# Variants of a minibinder against chorismate mutase

The target is chorismate mutase from Actinomycetota.

Target sequence: MAIRAIRGATCLTANIAEEMNDAVAELIDQMMIRNRVSSAQVISILLTGTPDLTCAFPAAGIRIHGLTDVPLMCAQEMNVVGALERVVRIMAQVETDQERSEVHHVYLRGAEVLRADLFDDSGQSGQSGQSGQSGKDAQGA

Starting binder sequence: GYFIYLEIPVELEKLFEDLMRLLEKLQKRIGKDGMRISVREENGINKIEVVLKDPDDVFEVNLKIRAVFKANGVSAARHMRVEVRD

Backbone model:
């Protein structure tokens, strides 16, 4: 049994509390399902929201999910120029027998584009598809 | 196993009927050995328990349940939770 961190992110279409609660609950569900983690194995959860999300604390979706005894903290995400808007991120610390390389990080609702090198994780904690290769035709001779 | 718990107030009749129709359709396709459904009413709440063996089925079922909530204008967050047990 070791302590591992699971990362997740999701996007909202608008600054609406009901949408945020649903998106957060969906995200934590998938983080638990894909990593085979029960609620008893979750140690703590840190949630962040981008500055344009002011409608509610993202933690409300976690409490509705039933993780009522798990310590939660919300923080505002860094306000970086050009960063993707309306993003909620989750960092969950869990007890698991999984190795660090076996942890599945989860990106939903368009959040998969936040990390182009991590592009989608549907099947593993990585990418669901492989991009084309970047070859150029450099005909010299 | 994978557990999906739904708690639907009896006043939300259309939501409950839509959910049951979805769940029965999915169970027919997945099979009763791969998806079990239990329903009971307690204190004005329809309590639905869905138990699944395959994580890929859990992903699909969870997603489709959330779509039914959205179609009914009801937030899933207050009425749905998932648990992983082994």
């Amino acid at each position: 049994m070791a302590i591992r961190a699971i990362r997740g992110a999701t996007c909202l279409t608008a600054n609406i509390a009901e949408e945020m609660n649903d998106a957060v609950a969906e995200l934590i569900d998938q983080m638990m399902i894909r990593n085979r983690v029960s609620s008893a194995q979750v140690i703590s959860i840190l949630l962040t929201g981008t500055p344009d999300l002011t409608c509610a604390f993202p933690a409300a979706g976690i409490r509705i999910h039933g993780l009522t005894d798990v310590p939660l903290m919300c923080a505002q995400e860094m306000n970086v120029v050009g960063a993707l808007e309306r993003v909620v991120r989750i960092m969950a610390q869990v007890e698991t027998d999984q190795e660090r390389s076996e942890v599945h990080h989860v990106y939903l609702r368009g959040a998969e584009v936040l990390r182009a090198d991590l592009f989608d994780d549907s099947g593993q904690s990585g990418q669901s598809g492989q991009s084309g290769q970047s070859g150029k035709d450099a005909q010299g001779a | 196993g994978y557990f999906i718990y739904l708690e639907i107030p009896v006043e939300l009749e259309k939501l409950f009927e839509d959910l049951m129709r979805l769940l029965e359709k999915l169970q027919k396709r997945i099979g009763k050995d791969g998806m079990r459904i239990s329903v009971r009413e307690e204190n004005g709440i329809n309590k639905i328990e869905v138990v699944l063996k395959d994580p890929d089925d859990v992903f699909e079922v969870n997603l489709k349940i959330r779509a039914v909530f959205k179609a009914n204008g009801v937030s899933a967050a207050r009425h749905m939770r998932v648990e992983v047990r082994d």

All structures and outcomes here are computed rather than measured, so each statement about binding is a prediction drawn from a modelled interface.

## 1. R66E and E83L

The first design makes the mutations R66E and E83L in the starting binder, and predicted affinity falls sharply. Originally, R66 in binder helix 2 lies against target E26 and forms a salt bridge with target D29, while E83 in strand 4 hydrogen-bonds to target S39. The variant has no reliable pose, though repulsion between glutamate 66 and that acidic patch is plausible. The start remains the template, meaning the best design so far.

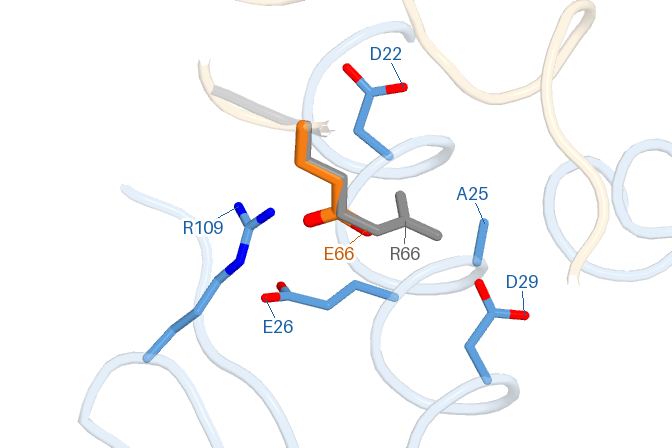
R66E laid onto the template's pose, with the old side chain gray, the new one orange, and target residues including E26 and D29 blue. Dashes in these pictures mark polar contacts in a single prediction; the text follows the consensus of the predictions, so the two can differ.

## 2. F59L and R66F

Combining F59L and R66F, both in helix 2, is predicted to weaken binding greatly. The template's F59 rests against target Q30, but the new side chains cannot be placed with confidence. Phenylalanine at 66 cannot form the salt bridge to target D29, which may account for part of the loss.

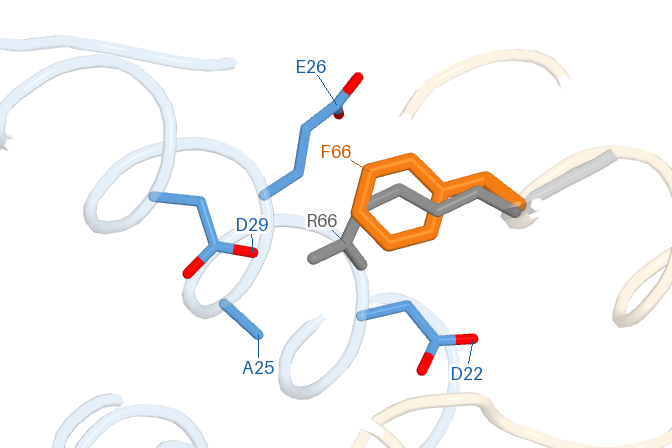
R66F overlaid on the template's pose, beside target A25, E26 and D29.

## 3. N62R and A77K

With N62R and A77K, predicted affinity falls steeply. In the template, N62 of helix 2 hydrogen-bonds to target D29, while loop residue A77 touches target N21 and makes a backbone hydrogen bond to target D22. No dependable complex emerges, suggesting that positive charge near acidic residues is not sufficient in itself.

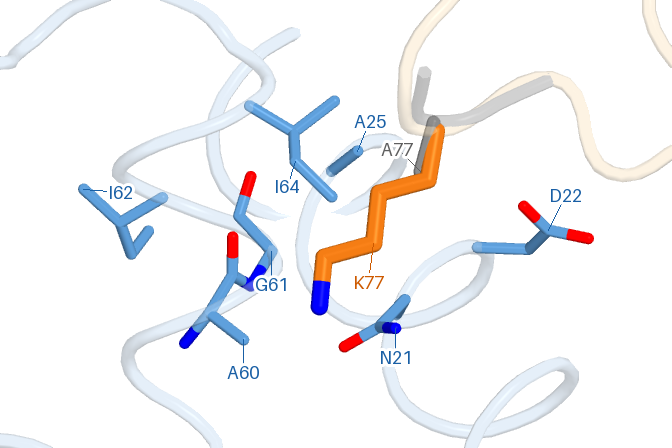
A77K superimposed on the template's pose, near target N21, D22 and I64.

## 4. P55M and V82R

P55M in helix 2 and V82R in strand 4 bring a large fall in predicted affinity. The template's P55 only grazes target I33 and R36, whereas V82 sits against target D29 and I33. The new pose is uncertain, but arginine may be too long and polar for valine's place.

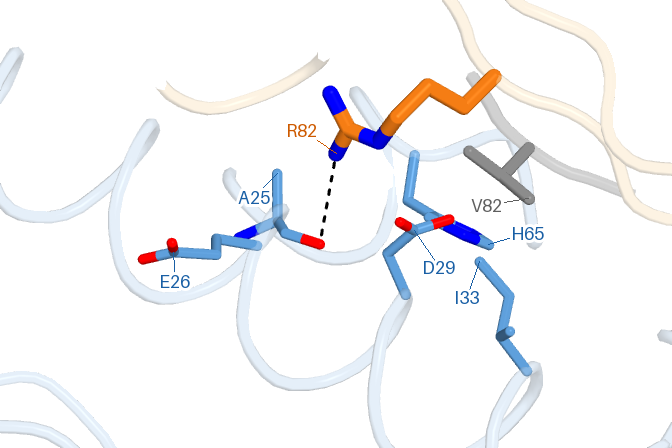
V82R with target D29, I33 and H65.

## 5. Y2M and V84I

The pair Y2M and V84I is predicted to weaken binding severely. In the template, Y2 on strand 1 meets target I33, and V84 on strand 4 lies against target M32, R36 and V37. Both replacements are hydrophobic, and without a trustworthy pose the contacts offer no explanation.

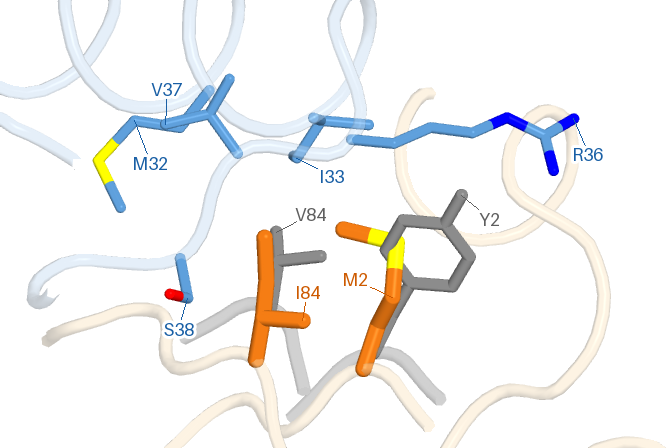
V84I and Y2M laid onto the template's pose, with target M32, I33, R36 and V37.

## 6. S75N and A77R

When the binder loop takes S75N and A77R, predicted affinity falls far below the template's. The original S75 touches target E18 and hydrogen-bonds to target D22. The variant's placement is unresolved, but larger side chains may hinder the loop's close approach to that aspartate.

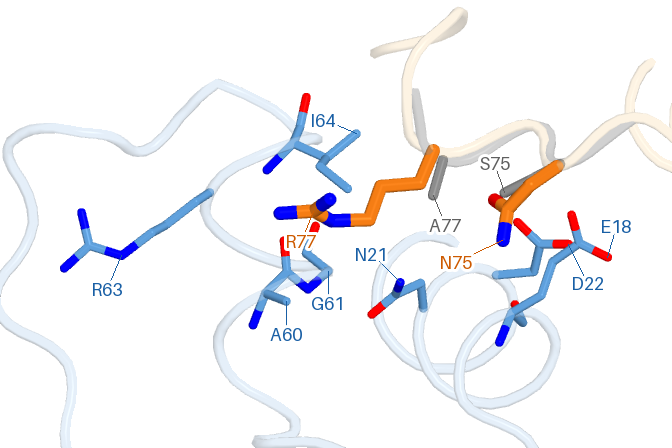
A77R and S75N overlaid on the template's pose, near target E18, N21 and D22.

## 7. A76K and V84H

Predicted affinity drops heavily with A76K and V84H. The template's loop residue A76 makes a backbone hydrogen bond to target D22, and V84 supplies a nonpolar contact. Lysine might disturb the loop, or histidine fit poorly, but there is no reliable complex to consult.

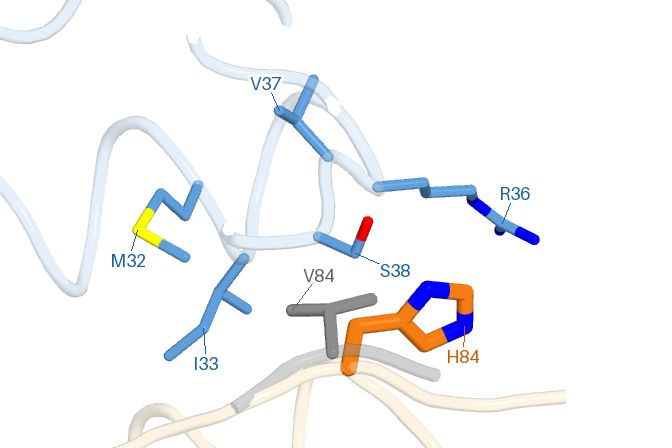
V84H superimposed on the template's pose, beside target M32, R36 and V37.

## 8. F59Y and V84D

This design carries F59Y and V84D and is predicted to bind far more weakly. Tyrosine adds a hydroxyl to the ring that met target Q30, and aspartate puts a charge where valine touched target M32 and V37. Burying a charge is generally costly, although the uncertain pose leaves this an inference.

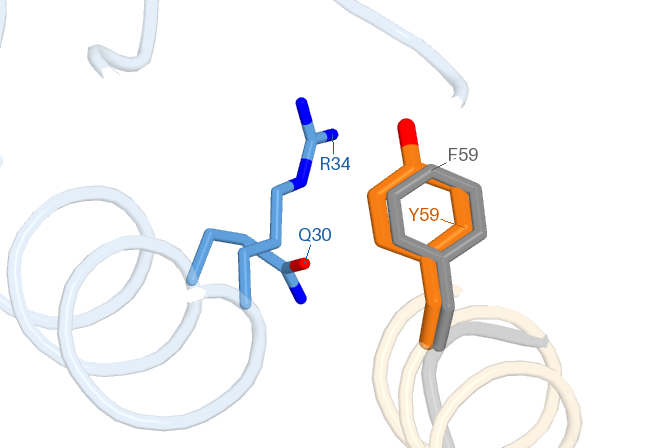
F59Y laid onto the template's pose, with target Q30 and R34.

## 9. F59W and R81K

F59W together with R81K lowers predicted affinity markedly. Tryptophan enlarges the ring beside target Q30, while lysine shortens the strand 4 side chain that leaned on target H65. No convincing pose results, and either mutation could be responsible.

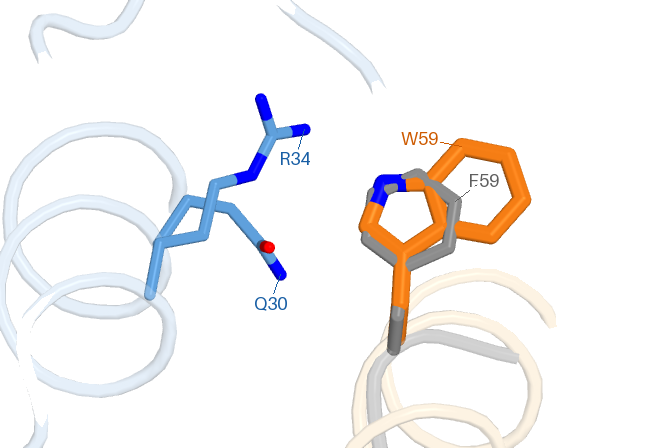
F59W overlaid on the template's pose, next to target Q30 and R34.

## 10. P55I and V82I

Introducing P55I and V82I is predicted to weaken binding substantially, so the starting binder is still the template. Both binder positions lie near target I33, where extra hydrophobic surface might seem suitable. The variant cannot be positioned reliably, and the loss remains unexplained.

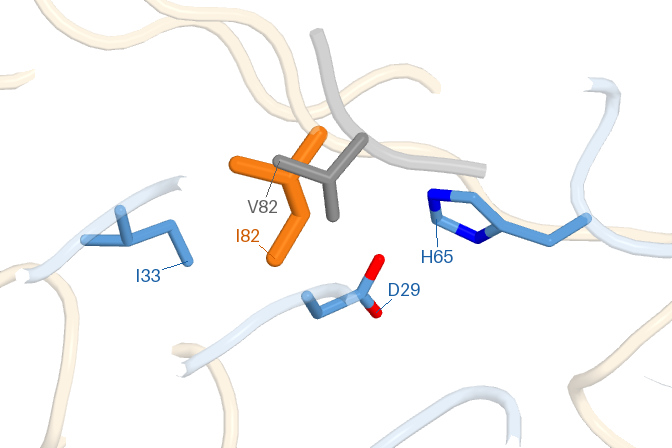
V82I with target D29, I33 and H65.

## 11. F59A and R66Y

With F59A and R66Y in helix 2, predicted affinity rises sharply, and this design becomes the template. Binder A59 makes a backbone hydrogen bond to target Q30 in place of the ring contact. Binder Y66 gives up the salt bridge but lies across target A25, E26 and D29, hydrogen-bonding to D29 and to the backbone of A25 and E26.

Nearby, binder N62 now rests on target D29 and I33, and binder L63 on target E26, although binder E83 loses its bond to the backbone of target S39. A smaller residue at 59 may let the helix settle closer while tyrosine anchors it, but neither mutation can be credited alone.

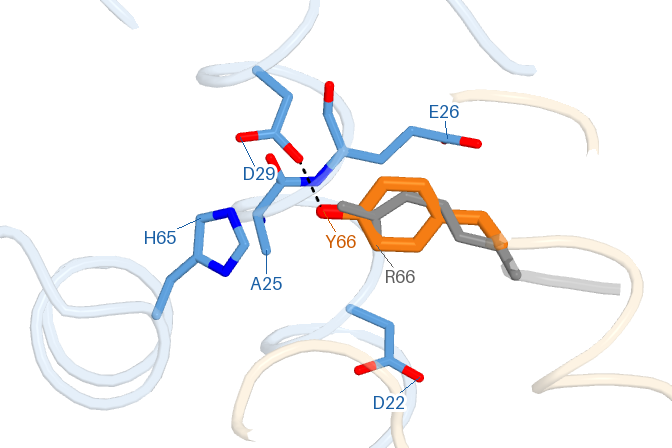
R66Y among target A25, E26, D29 and H65.

## 12. A59Y and R81S

Applied to the new template, A59Y and R81S cause a steep fall in predicted affinity. Binder Y59 touches target Q30 and R34, but the backbone bond to Q30 disappears, as does the packing of binder N62 against target D29. Binder position 81 only brushes target H65 before and after, so bulk at 59 seems the likelier cause.

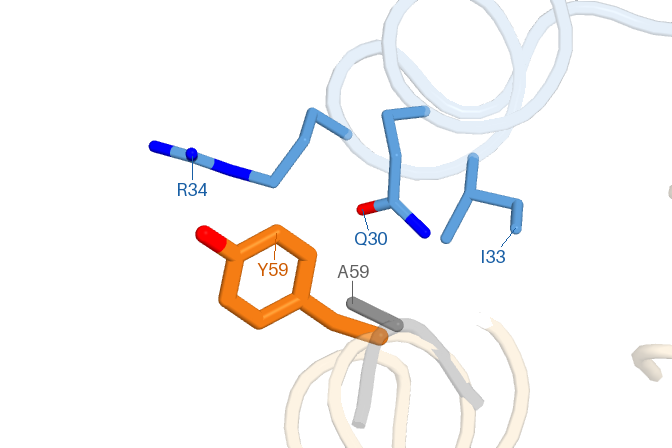
A59Y with target Q30, I33 and R34.

## 13. Y2F and D86N

Y2F and D86N are predicted to strengthen binding, and both pass into the template. Binder F2 settles against target I33, which tyrosine only skimmed in the previous template. At the binder's C terminus, D86 had no consistent partner, whereas N86 hydrogen-bonds to target Q41 and the backbone of target R36. Unlike aspartate, asparagine can donate side-chain hydrogen bonds, which may help, though the two contributions are not separated.

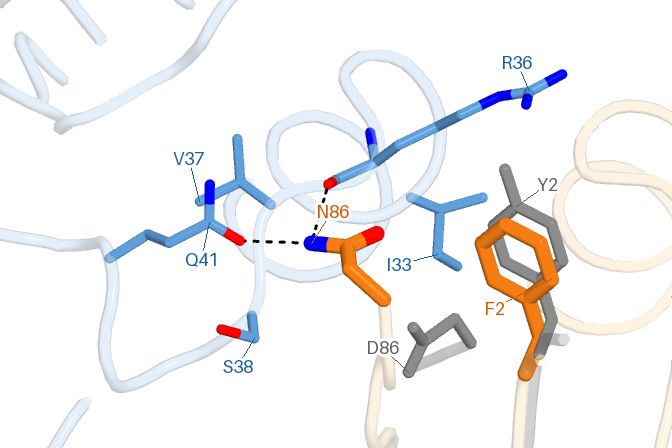
D86N and Y2F with target I33, R36 and Q41.

## 14. Y66R and A77L

Predicted affinity falls a long way with Y66R and A77L. Arginine restores the salt bridge to target D29 but lacks tyrosine's hydrogen bonds to the target backbone and, in this template, to target H65. Leucine still touches target N21, yet backbone bonds from binder residues 76, 77 and 80 to target D22 or H65 vanish. Binder N62 also stops packing against target D29. The salt bridge apparently cannot repay these losses.

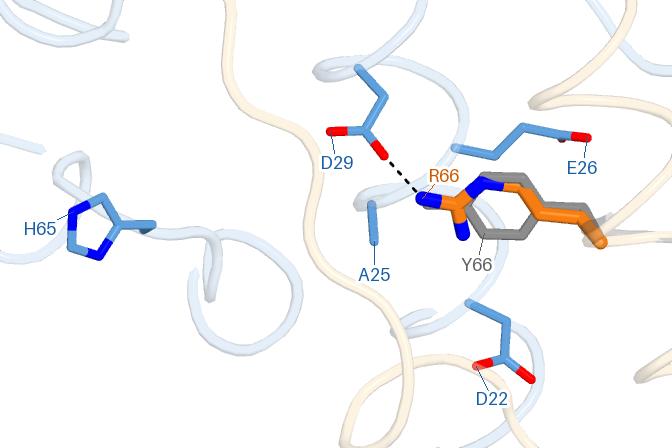
Y66R beside target A25, E26, D29 and H65.

## 15. V58Y and Y66I

The helix 2 mutations V58Y and Y66I are predicted to weaken binding drastically. The template's V58 fits against target I33, where tyrosine may be too large, and isoleucine at 66 has no hydroxyl for hydrogen bonding. Both readings are tentative because the pose is unresolved.

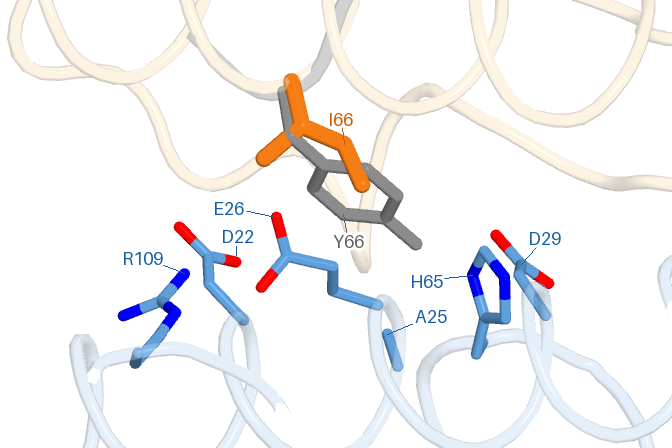
Y66I superimposed on the template's pose, near target A25, E26, D29 and H65.

## 16. A59L and V74L

A59L with V74L produces a large drop in predicted affinity. Binder L59 reaches target Q30, I33 and R34 but loses the backbone bond, and binder N62 and Y66 no longer press against target D29. Added contacts from binder F2 to target R36 and binder E83 to target S39 do not compensate. Since binder loop position 74 stays marginal to the interface, leucine 59 probably props the helix away.

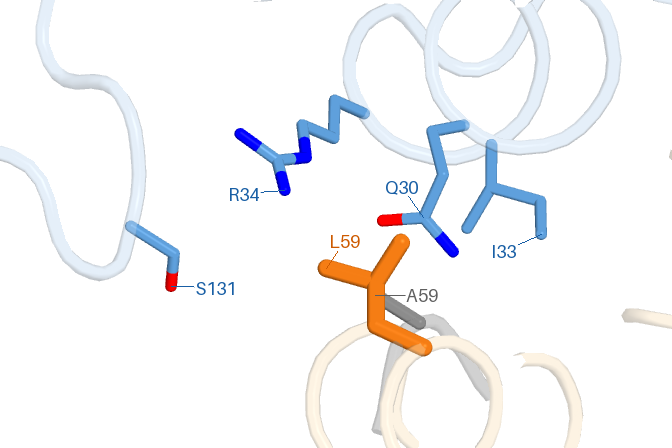
A59L with target Q30, I33 and R34.

## 17. F2I and A76Y

For F2I and A76Y, predicted binding is much weaker. Isoleucine removes the ring that met target I33, and tyrosine adds bulk where the binder loop hydrogen-bonds to target D22. With no credible pose, the cause stays open.

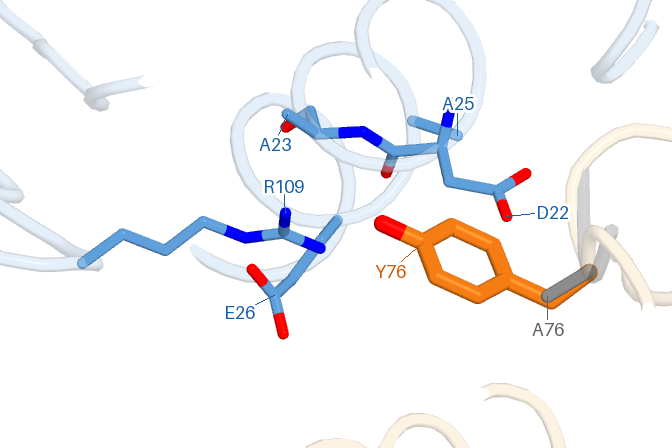
A76Y laid onto the template's pose, beside target D22, A25 and E26.

## 18. A59Y and V82I

Pairing A59Y with V82I lowers predicted affinity greatly. Here binder Y59 keeps the backbone bond to target Q30 and touches target R34, while binder I82 adds target M32 to its contacts. As in designs 12 and 16, binder N62 loses its packing against target D29, suggesting that a large residue at 59 disturbs the fit further along the helix.

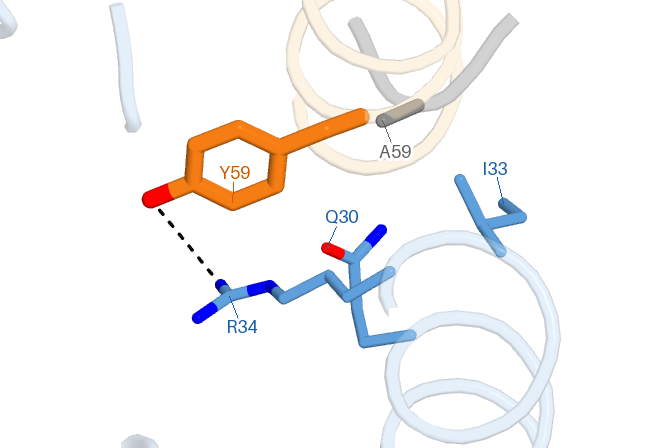
A59Y next to target Q30, I33 and R34.

## 19. A59Y and V84G

A59Y and V84G are predicted to weaken binding severely, leaving the template unchanged. Glycine removes the side chain that lay against target R36 and V37 and may loosen strand 4, while tyrosine again enlarges position 59. The modelled complex is too uncertain to distinguish these effects.

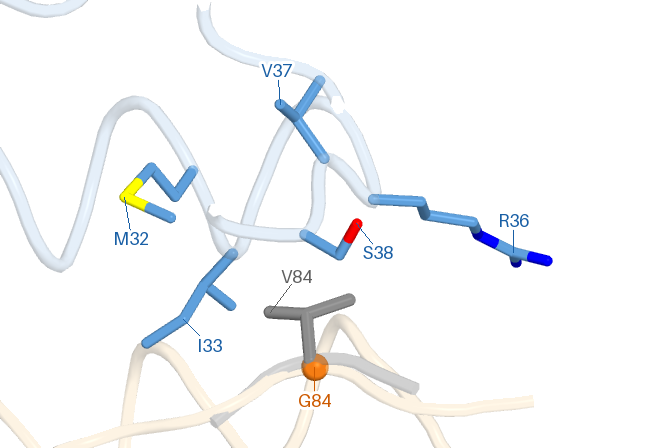
V84G overlaid on the template's pose, with target M32, R36 and V37.

## What the target asks of a binder

The best design overall is design 13, which carries Y2F, F59A, R66Y and D86N. Its interface is modelled with confidence, and its predicted affinity is far above that of the start.

Final sequence: GFFIYLEIPVELEKLFEDLMRLLEKLQKRIGKDGMRISVREENGINKIEVVLKDPDDVAEVNLKIYAVFKANGVSAARHMRVEVRN

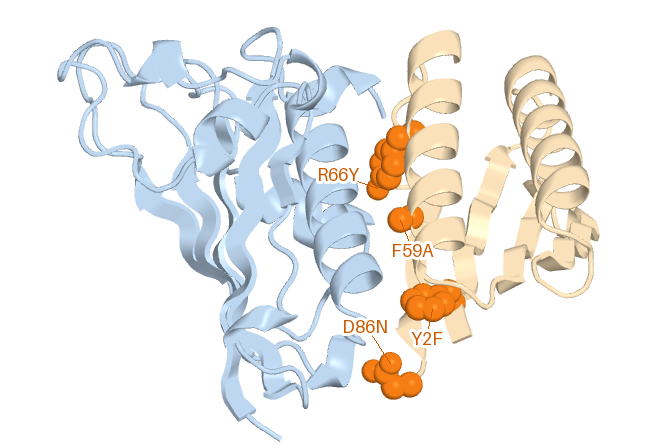
The whole final complex, with the target pale blue, the binder pale orange, and side chains that differ from the start as orange spheres.

Because the mutations come in pairs, preferences at single positions are inferences. The predictions favor a binder helix 2 seated closely against the target surface from A25 to I33. On the binder, this means alanine at 59 and tyrosine at 66, which offers both a ring for packing and a hydroxyl for hydrogen bonding, supported by V58, N62 and L63.

On one side, they favor the small binder residues S75, A76 and A77, which hydrogen-bond to target D22, with binder R78 and M80 meeting target I64 and H65. On the other, they favor nonpolar binder F2 and V82 against target I33, binder V84 against target R36 and V37, and a neutral amide at binder position 86 near target Q41.

The changes to avoid, according to these predictions, are bulk at 59 or in loop positions 75 to 77, replacement of tyrosine 66, and departures from compact valine at 58, 82 and 84. A close fit with hydrogen bonds appears to suit this target better than added positive charge or larger hydrophobic side chains alone.